A proline, the second of an adjacent pair in a loop near the N-terminus, is the most distinctive residue of this site on a carboxypeptidase regulatory-like domain-containing protein from Betaproteobacteria. The loop continues through a run of nonpolar residues, and several glutamates lie nearby. All structures and outcomes here are computed, and none rests on a binding measurement.

The target sequence is: MKFRKLIILAFFCIQSPPVLAVEPEILEYRGVKYVSGGMNEAERKKMDKLASRFPMHMVLTSTAVDGPIEGALVTVKNLSGDVILQEESQGPLFFVEVVGGRYTVEATYNGQTLTETKDLTGRRYLRLRFKFAE

The starting design, a three-helix minibinder of 83 residues, is: SEMAEIFRLVAEVRRLRARAMELFRELRGRGVEEEEREFRRTYRHVARAYNDAKSPEEMLRILRAYVEYMRRTVEALEALARQ

Backbone model:
Amino acid sequence: MKFRKLIILAFFCIQSPPVLAVEPEILEYRGVKYVSGGMNEAERKKMDKLASRFPMHMVLTSTAVDGPIEGALVTVKNLSGDVILQEESQGPLFFVEVVGGRYTVEATYNGQTLTETKDLTGRRYLRLRFKFAE
Amino acid sequence: SEMAEIFRLVAEVRRLRARAMELFRELRGRGVEEEEREFRRTYRHVARAYNDAKSPEEMLRILRAYVEYMRRTVEALEALARQ
């Protein structure tokens, strides 16, 4: 009588622990919509999908950091000097829903402040780059 | 089980976060803006650390510490909102 060794392939249902969401969310600052993210590839893909909904696009990077940064304080001012948005970046990408016009954007990271002034009049998108050395 | 406790603690984190964000909205303009920024920053860092954890023991350690922090935060915000 032959004994057959049965190799039972146990198909366990892989139970993954729950995830805490860290995905880019459209938020509001005093009625101004914005979204920030891009700390990993999944976040970047979501930001890319959202990009066409926002006229103002910022990219924030640092030469002193290997990889994406977050926690830069972004301040957007209109032509009158009113602060229309002041929020921390949640990744290297920061998008803002603004109407046409001229804006000054200040970004502060590790004590370094960079400033850009750009005019959205006659453009679909306004692109700003902030490259920090700290 | 460890997994069941992880699910319970994650649900508690989600509940406490939702409550804190509601309180921050209610208290807007009453001098809690920096506290809200710190709360949002802390959540991002803790959530990433938890999502990257390599063991159930590490997950539980992170979640237990964060739930305690969040309970204290919500209690302080509720006390302020009653004034």

That proline is target P18, and binder I6, F7, V10 and Y50 gather around it. Binder helix 2 also presents arginines to target E43, E70 and E88. Each variant is made from, and compared with, the working design, meaning the best one so far.

I6->V shortens a helix 1 side chain that rests on target P18. The calculation shows no real preference. Valine still reaches the proline, so the extra carbon of isoleucine appears dispensable. The working design keeps I6.

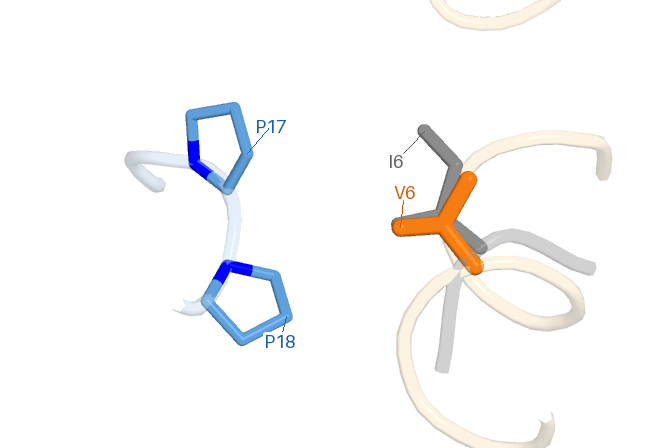
I6->V beside target P17 and P18, with the old side chain in gray, the new one in orange and target residues in blue. Dashes in these pictures mark polar contacts in a single prediction; only those that persist from model to model count as bonds in the text.

H45->R replaces a helix 2 histidine that only grazes target E70. This variant is neither favored nor disfavored. The arginine forms a salt bridge with target E88, while binder R44 gives up target E70 for hydrogen bonds to Q90 and the E23 backbone. The polar contacts seem to be reshuffled without net gain, and H45 stays.

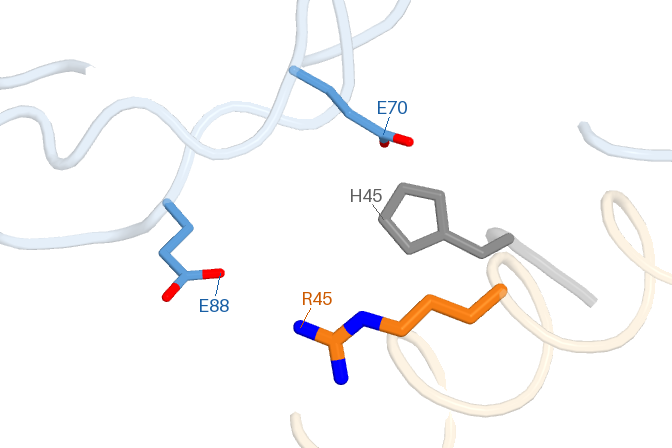
H45->R with target E70 and E88.

H45->E + Y50->K changes the same histidine along with a helix 2 tyrosine that lies against target P18, V19 and L20 and hydrogen bonds to the P18 backbone. The calculation strongly disfavors the pair, and it is dropped. No reliable pose emerges. Lysine removes an aromatic surface from a nonpolar patch, and glutamate brings negative charge near target E70; either could be responsible.

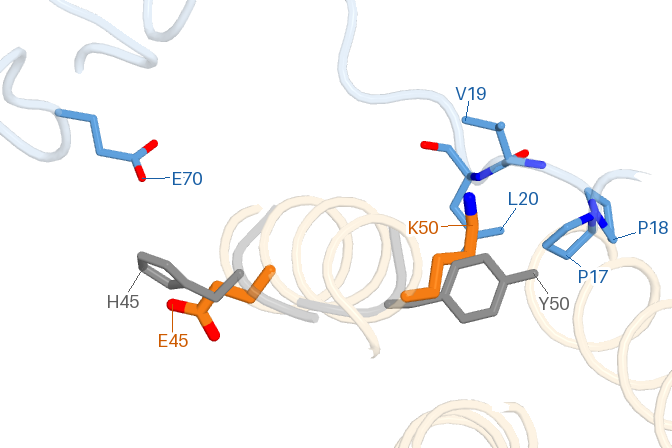
H45->E + Y50->K laid onto the working design's pose, with target P17, P18, V19, L20 and E70.

F7->M exchanges a helix 1 ring that touches target P18 for a flexible nonpolar chain. The result is about level with the working design, which retains F7. Methionine covers the proline too, suggesting that this contact does not require an aromatic ring. Elsewhere, binder R37 pairs with target E87 and binder R44 lets go of target E70.

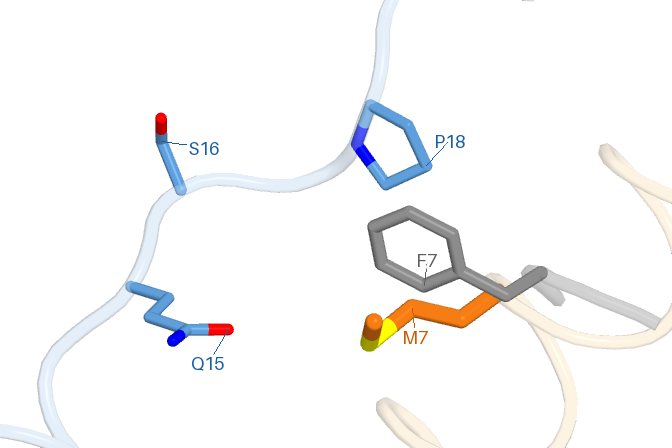
F7->M with target Q15, S16 and P18.

R41->K alters the helix 2 residue that forms a salt bridge with target E88. The calculation is indifferent, so R41 remains. Lysine keeps the bridge, while neighboring arginines rearrange, with binder R44 moving from target E70 to E43. Either positive side chain appears to serve here.

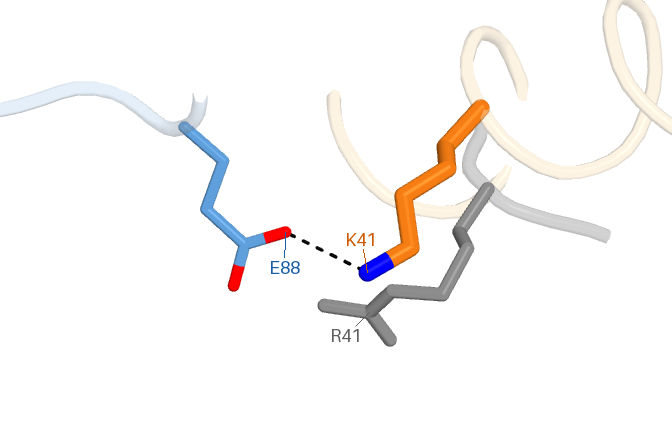
R41->K with target E88.

R37->M + N51->T acts at two separate points on helix 2, where R37 brushes target Q86 and N51 hydrogen bonds to the backbone of target L20. This combination is disfavored and set aside. Its placement on the target is too uncertain to read contacts from. Losing a charge near the glutamates or an amide beside the loop could each matter, and the variant does not separate them.

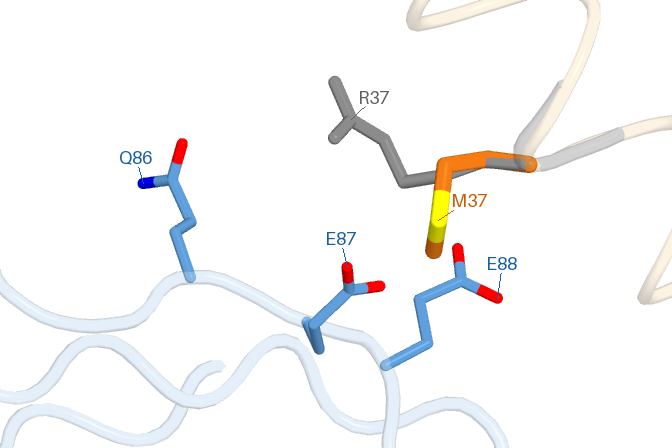
R37->M, from R37->M + N51->T, laid onto the working design's pose, with target Q86, E87 and E88.

Y43->W enlarges a helix 2 residue whose hydrogen bond goes to the backbone of target A21. Little changes in the calculation's verdict, and Y43 is kept. Tryptophan loses that bond and leans on target L20 instead, amid more shuffling of the binder's arginines. Nonpolar contact may make up for the missing hydrogen bond.

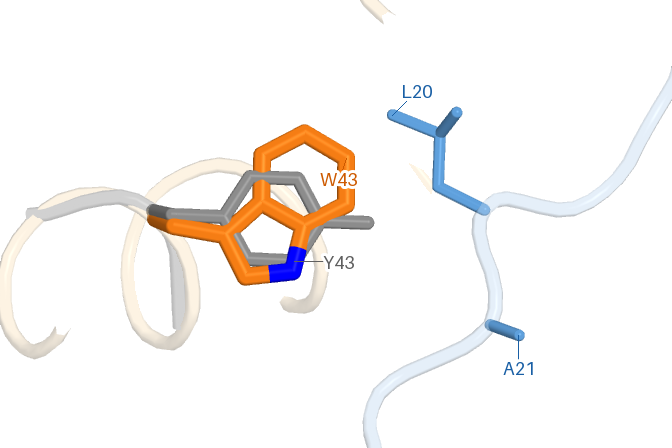
Y43->W with target L20 and A21, the old binder laid onto the new pose.

R28->G + M59->K combines a binder loop position that has no lasting target contact with a helix 3 methionine that sits against target P17. The calculation favors this variant, and it becomes the working design. G28 stays clear of the target, and K59 still lies on P17, presumably through its hydrocarbon stem. Binder E33 gains a salt bridge with target R30, and binder R37 a hydrogen bond to the target Q86 backbone. Glycine might ease the turn into helix 2, but neither substitution can be credited individually.

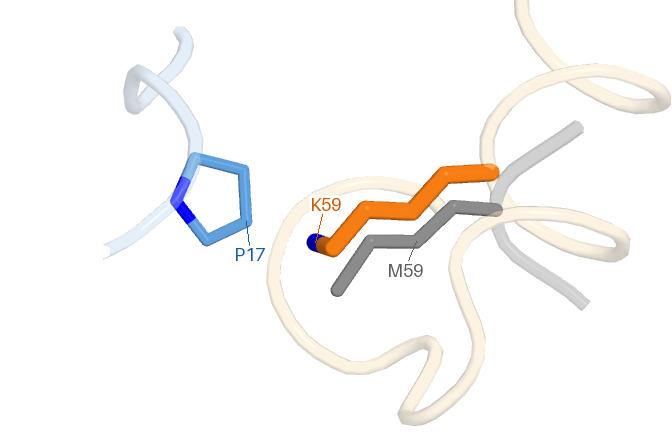
M59->K, from R28->G + M59->K, with target P17.

E33->D shortens the helix 2 glutamate that now rests on target Y29 and pairs with target R30. The shorter acid is favored and carried forward. Aspartate preserves the salt bridge and hydrogen bonds to Y29, although binder Y50 slips off target V19. A likely explanation is that the less flexible side chain holds its carboxylate where both Y29 and R30 can engage it.

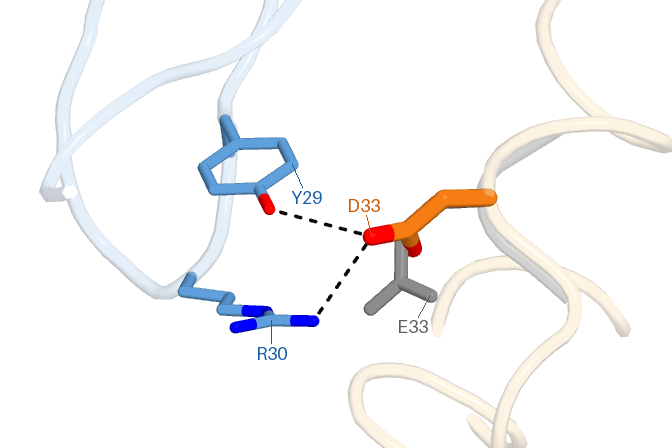
E33->D with target Y29 and R30.

F7->Y + R41->M adds a hydroxyl to the ring on target P18 and removes the charge that pairs with target E88. These substitutions are heavily disfavored together, and neither is kept. Y7 stays on P18 and hydrogen bonds to the target S16 backbone, while M41 settles against target L27. The E88 bridge is gone, binder D33 loses target Y29 and R30, and binder R37 leaves target L73. Since lysine was tolerated at 41, the lost charge may have let helix 2 shift, but a cost from Y7 cannot be excluded.

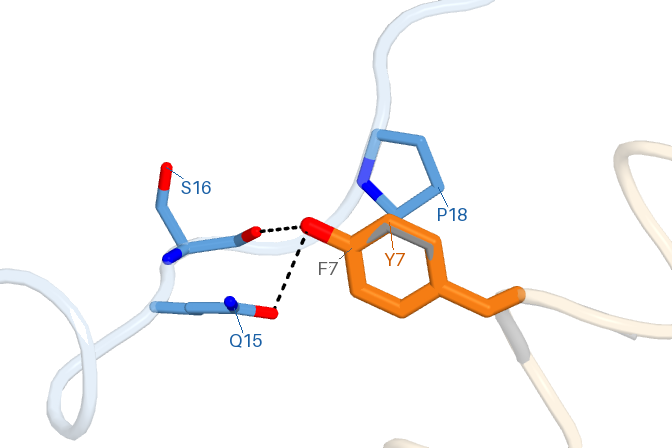
F7->Y, from F7->Y + R41->M, with target Q15, S16 and P18, the old binder laid onto the new pose.

V10->A trims another helix 1 residue in contact with target P18. It comes out roughly even, leaving V10 in place. Alanine still touches the proline, and binder Y43 adds contact with target A21. A methyl group seems sufficient on this side of the ring.

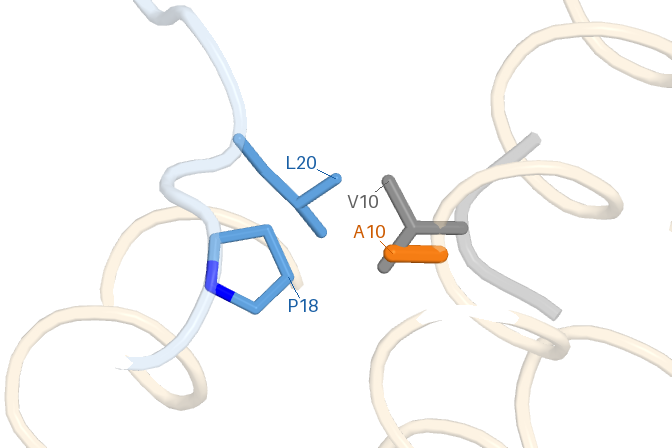
V10->A with target P18 and L20.

R44->N replaces a helix 2 arginine that lies along target V22 and Q90 and forms a salt bridge with E70. The calculation disfavors it by a wide margin, so R44 stays. Asparagine keeps V22 and hydrogen bonds to Q90 but has no bridge to E70. Binder R37, R40 and R41 find new partners, and binder D33 again loses target Y29 and R30. Earlier variants lost the E70 bridge harmlessly while retaining the arginine, so what matters is probably a long, positive side chain in this acidic region more than one particular pairing.

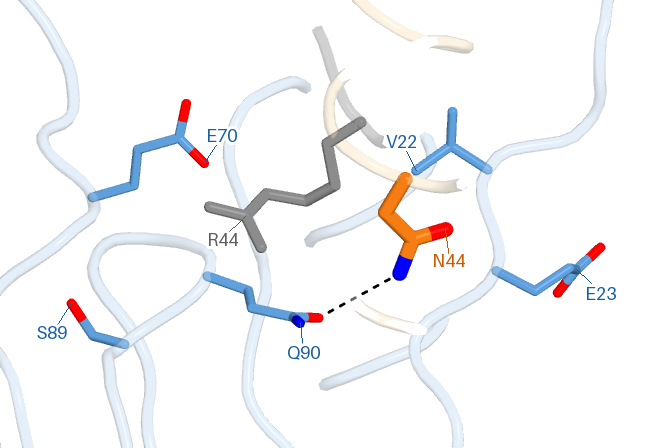
R44->N with target V22, E23, E70, S89 and Q90.

F7->Y + N51->F changes the ring on target P18 along with the asparagine bonded to the target L20 backbone. This variant is strongly disfavored and is not adopted. Y7 again touches P18 and bonds to the target S16 backbone, but F51 finds no stable contact, and binder V13 loses target L20. The missing asparagine bond is a plausible cause. However, both variants containing Y7 fare badly, and neither tests it alone.

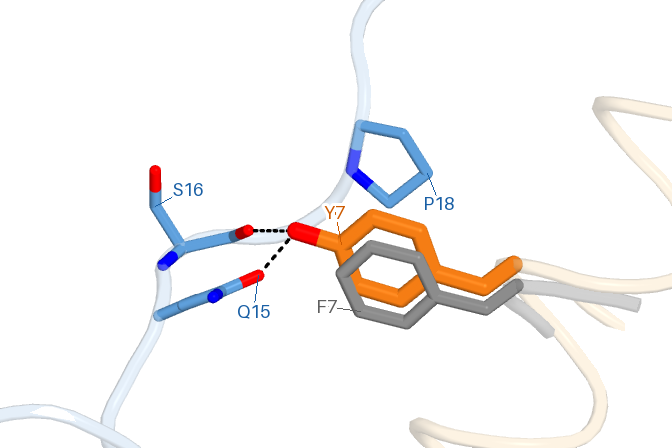
F7->Y, from F7->Y + N51->F, with target Q15, S16 and P18.

Y50->W puts a larger ring in place of the tyrosine that now covers target P18 and L20 and bonds to the P18 backbone. The calculation comes down heavily against it, and Y50 is retained. Tryptophan spreads across target P17, P18, V19 and L20, yet the hydrogen bond disappears and binder V13 loses target L20. Broader contact apparently cannot replace the tyrosine's fit and its hydroxyl.

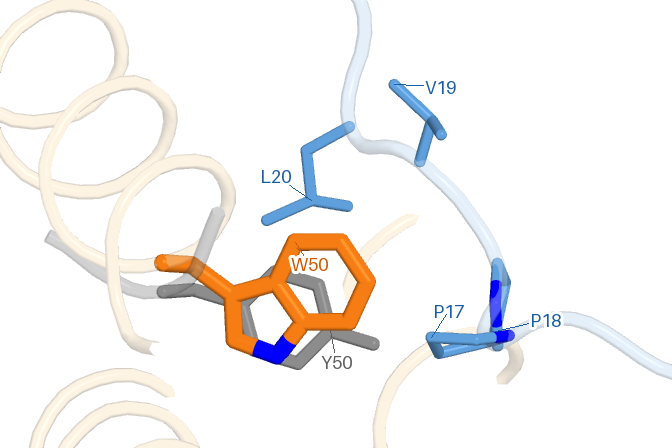
Y50->W with target P17, P18, V19 and L20.

I6->F introduces an aromatic ring where isoleucine meets target P18. It is sharply disfavored and discarded. F6 makes no persistent target contact, binder F7 and V10 both lose P18, and binder M3 loses target P17. Given that valine was tolerated, the ring is probably too bulky and displaces the proline pair from helix 1.

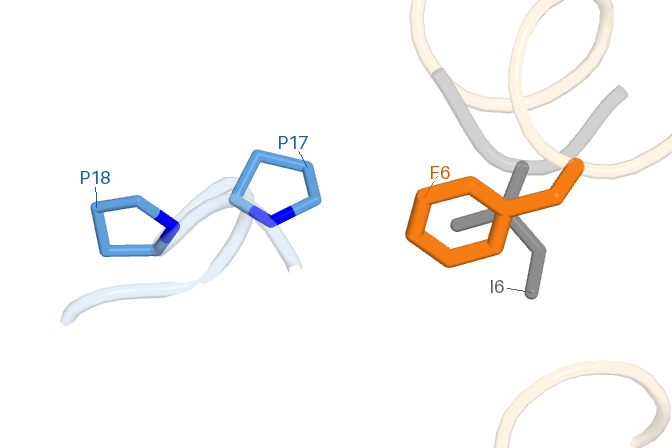
I6->F with target P17 and P18.

E36->A removes a helix 2 glutamate with no consistent target contact. This substitution is favored by the calculation and joins the working design. Alanine does not touch the target either. Binder Y43 gains contact with target A21 and binder Y50 regains target V19, while binder R40 leaves target L27. These shifts do not clearly explain the gain, which might come from alanine's helix preference or from less negative charge near an acidic surface.

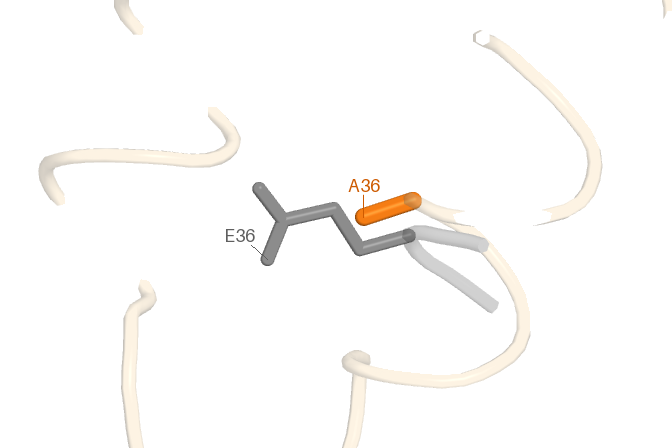
E36->A, with no target residue close enough to be drawn.

N51->L swaps the amide bonded to the target L20 backbone for a nonpolar group of similar size. The calculation disfavors the swap, and N51 stays. Leucine holds no steady contact with the target. Binder A47 loses target L20 and binder Y50 loses target V19, although binder V10 picks up L20. With position 51 changed alone, the result suggests that the backbone hydrogen bond helps position the loop, consistent with the paired variants containing threonine or phenylalanine.

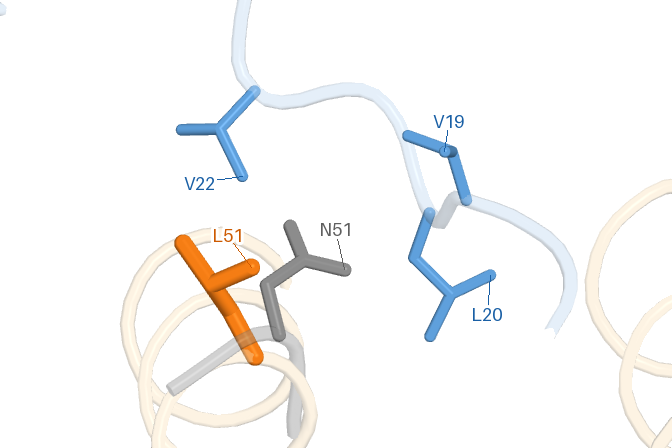
N51->L with target V19, L20 and V22.

The best design overall carries R28->G + E33->D + E36->A + M59->K. It is strongly favored over the starting design, and its interface is predicted with confidence.

Its sequence is: SEMAEIFRLVAEVRRLRARAMELFRELGGRGVDEEAREFRRTYRHVARAYNDAKSPEEKLRILRAYVEYMRRTVEALEALARQ

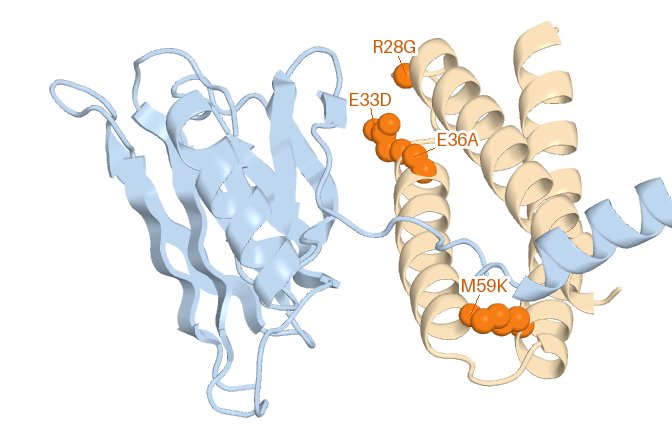
The whole final complex, with the target in pale blue, the binder in pale orange and side chains that differ from the start as orange spheres.

The predictions favor a close nonpolar fit around the target loop from P17 to A21, secured by hydrogen bonds to its backbone. Around target P18, binder position 6 suits isoleucine or valine, 7 accepts phenylalanine or methionine, and 10 accepts valine or alanine. Position 50 is best left as tyrosine and 51 as asparagine, while 43 takes tyrosine or tryptophan. Binder R14, bonded to the target V19 backbone, and M3, V13 and A47 also hold this loop but remain untested.

Facing target E70, E87 and E88, the predictions favor long, positive side chains on helix 2, particularly arginine at 44, with arginine or lysine at 41. Binder R37, R40 and R48 also contact these glutamates, though none is varied alone. Target Y29 and R30 are best met by aspartate at binder 33. Alanine is preferred to glutamate at 36, and G28 and K59 are supported only as a pair.

The substitutions to avoid, by these predictions, are phenylalanine at 6, tryptophan at 50, leucine at 51 and a short, neutral residue such as asparagine at 44. Tyrosine at 7 and loss of the charge at 41 deserve caution, although both appear only in combinations.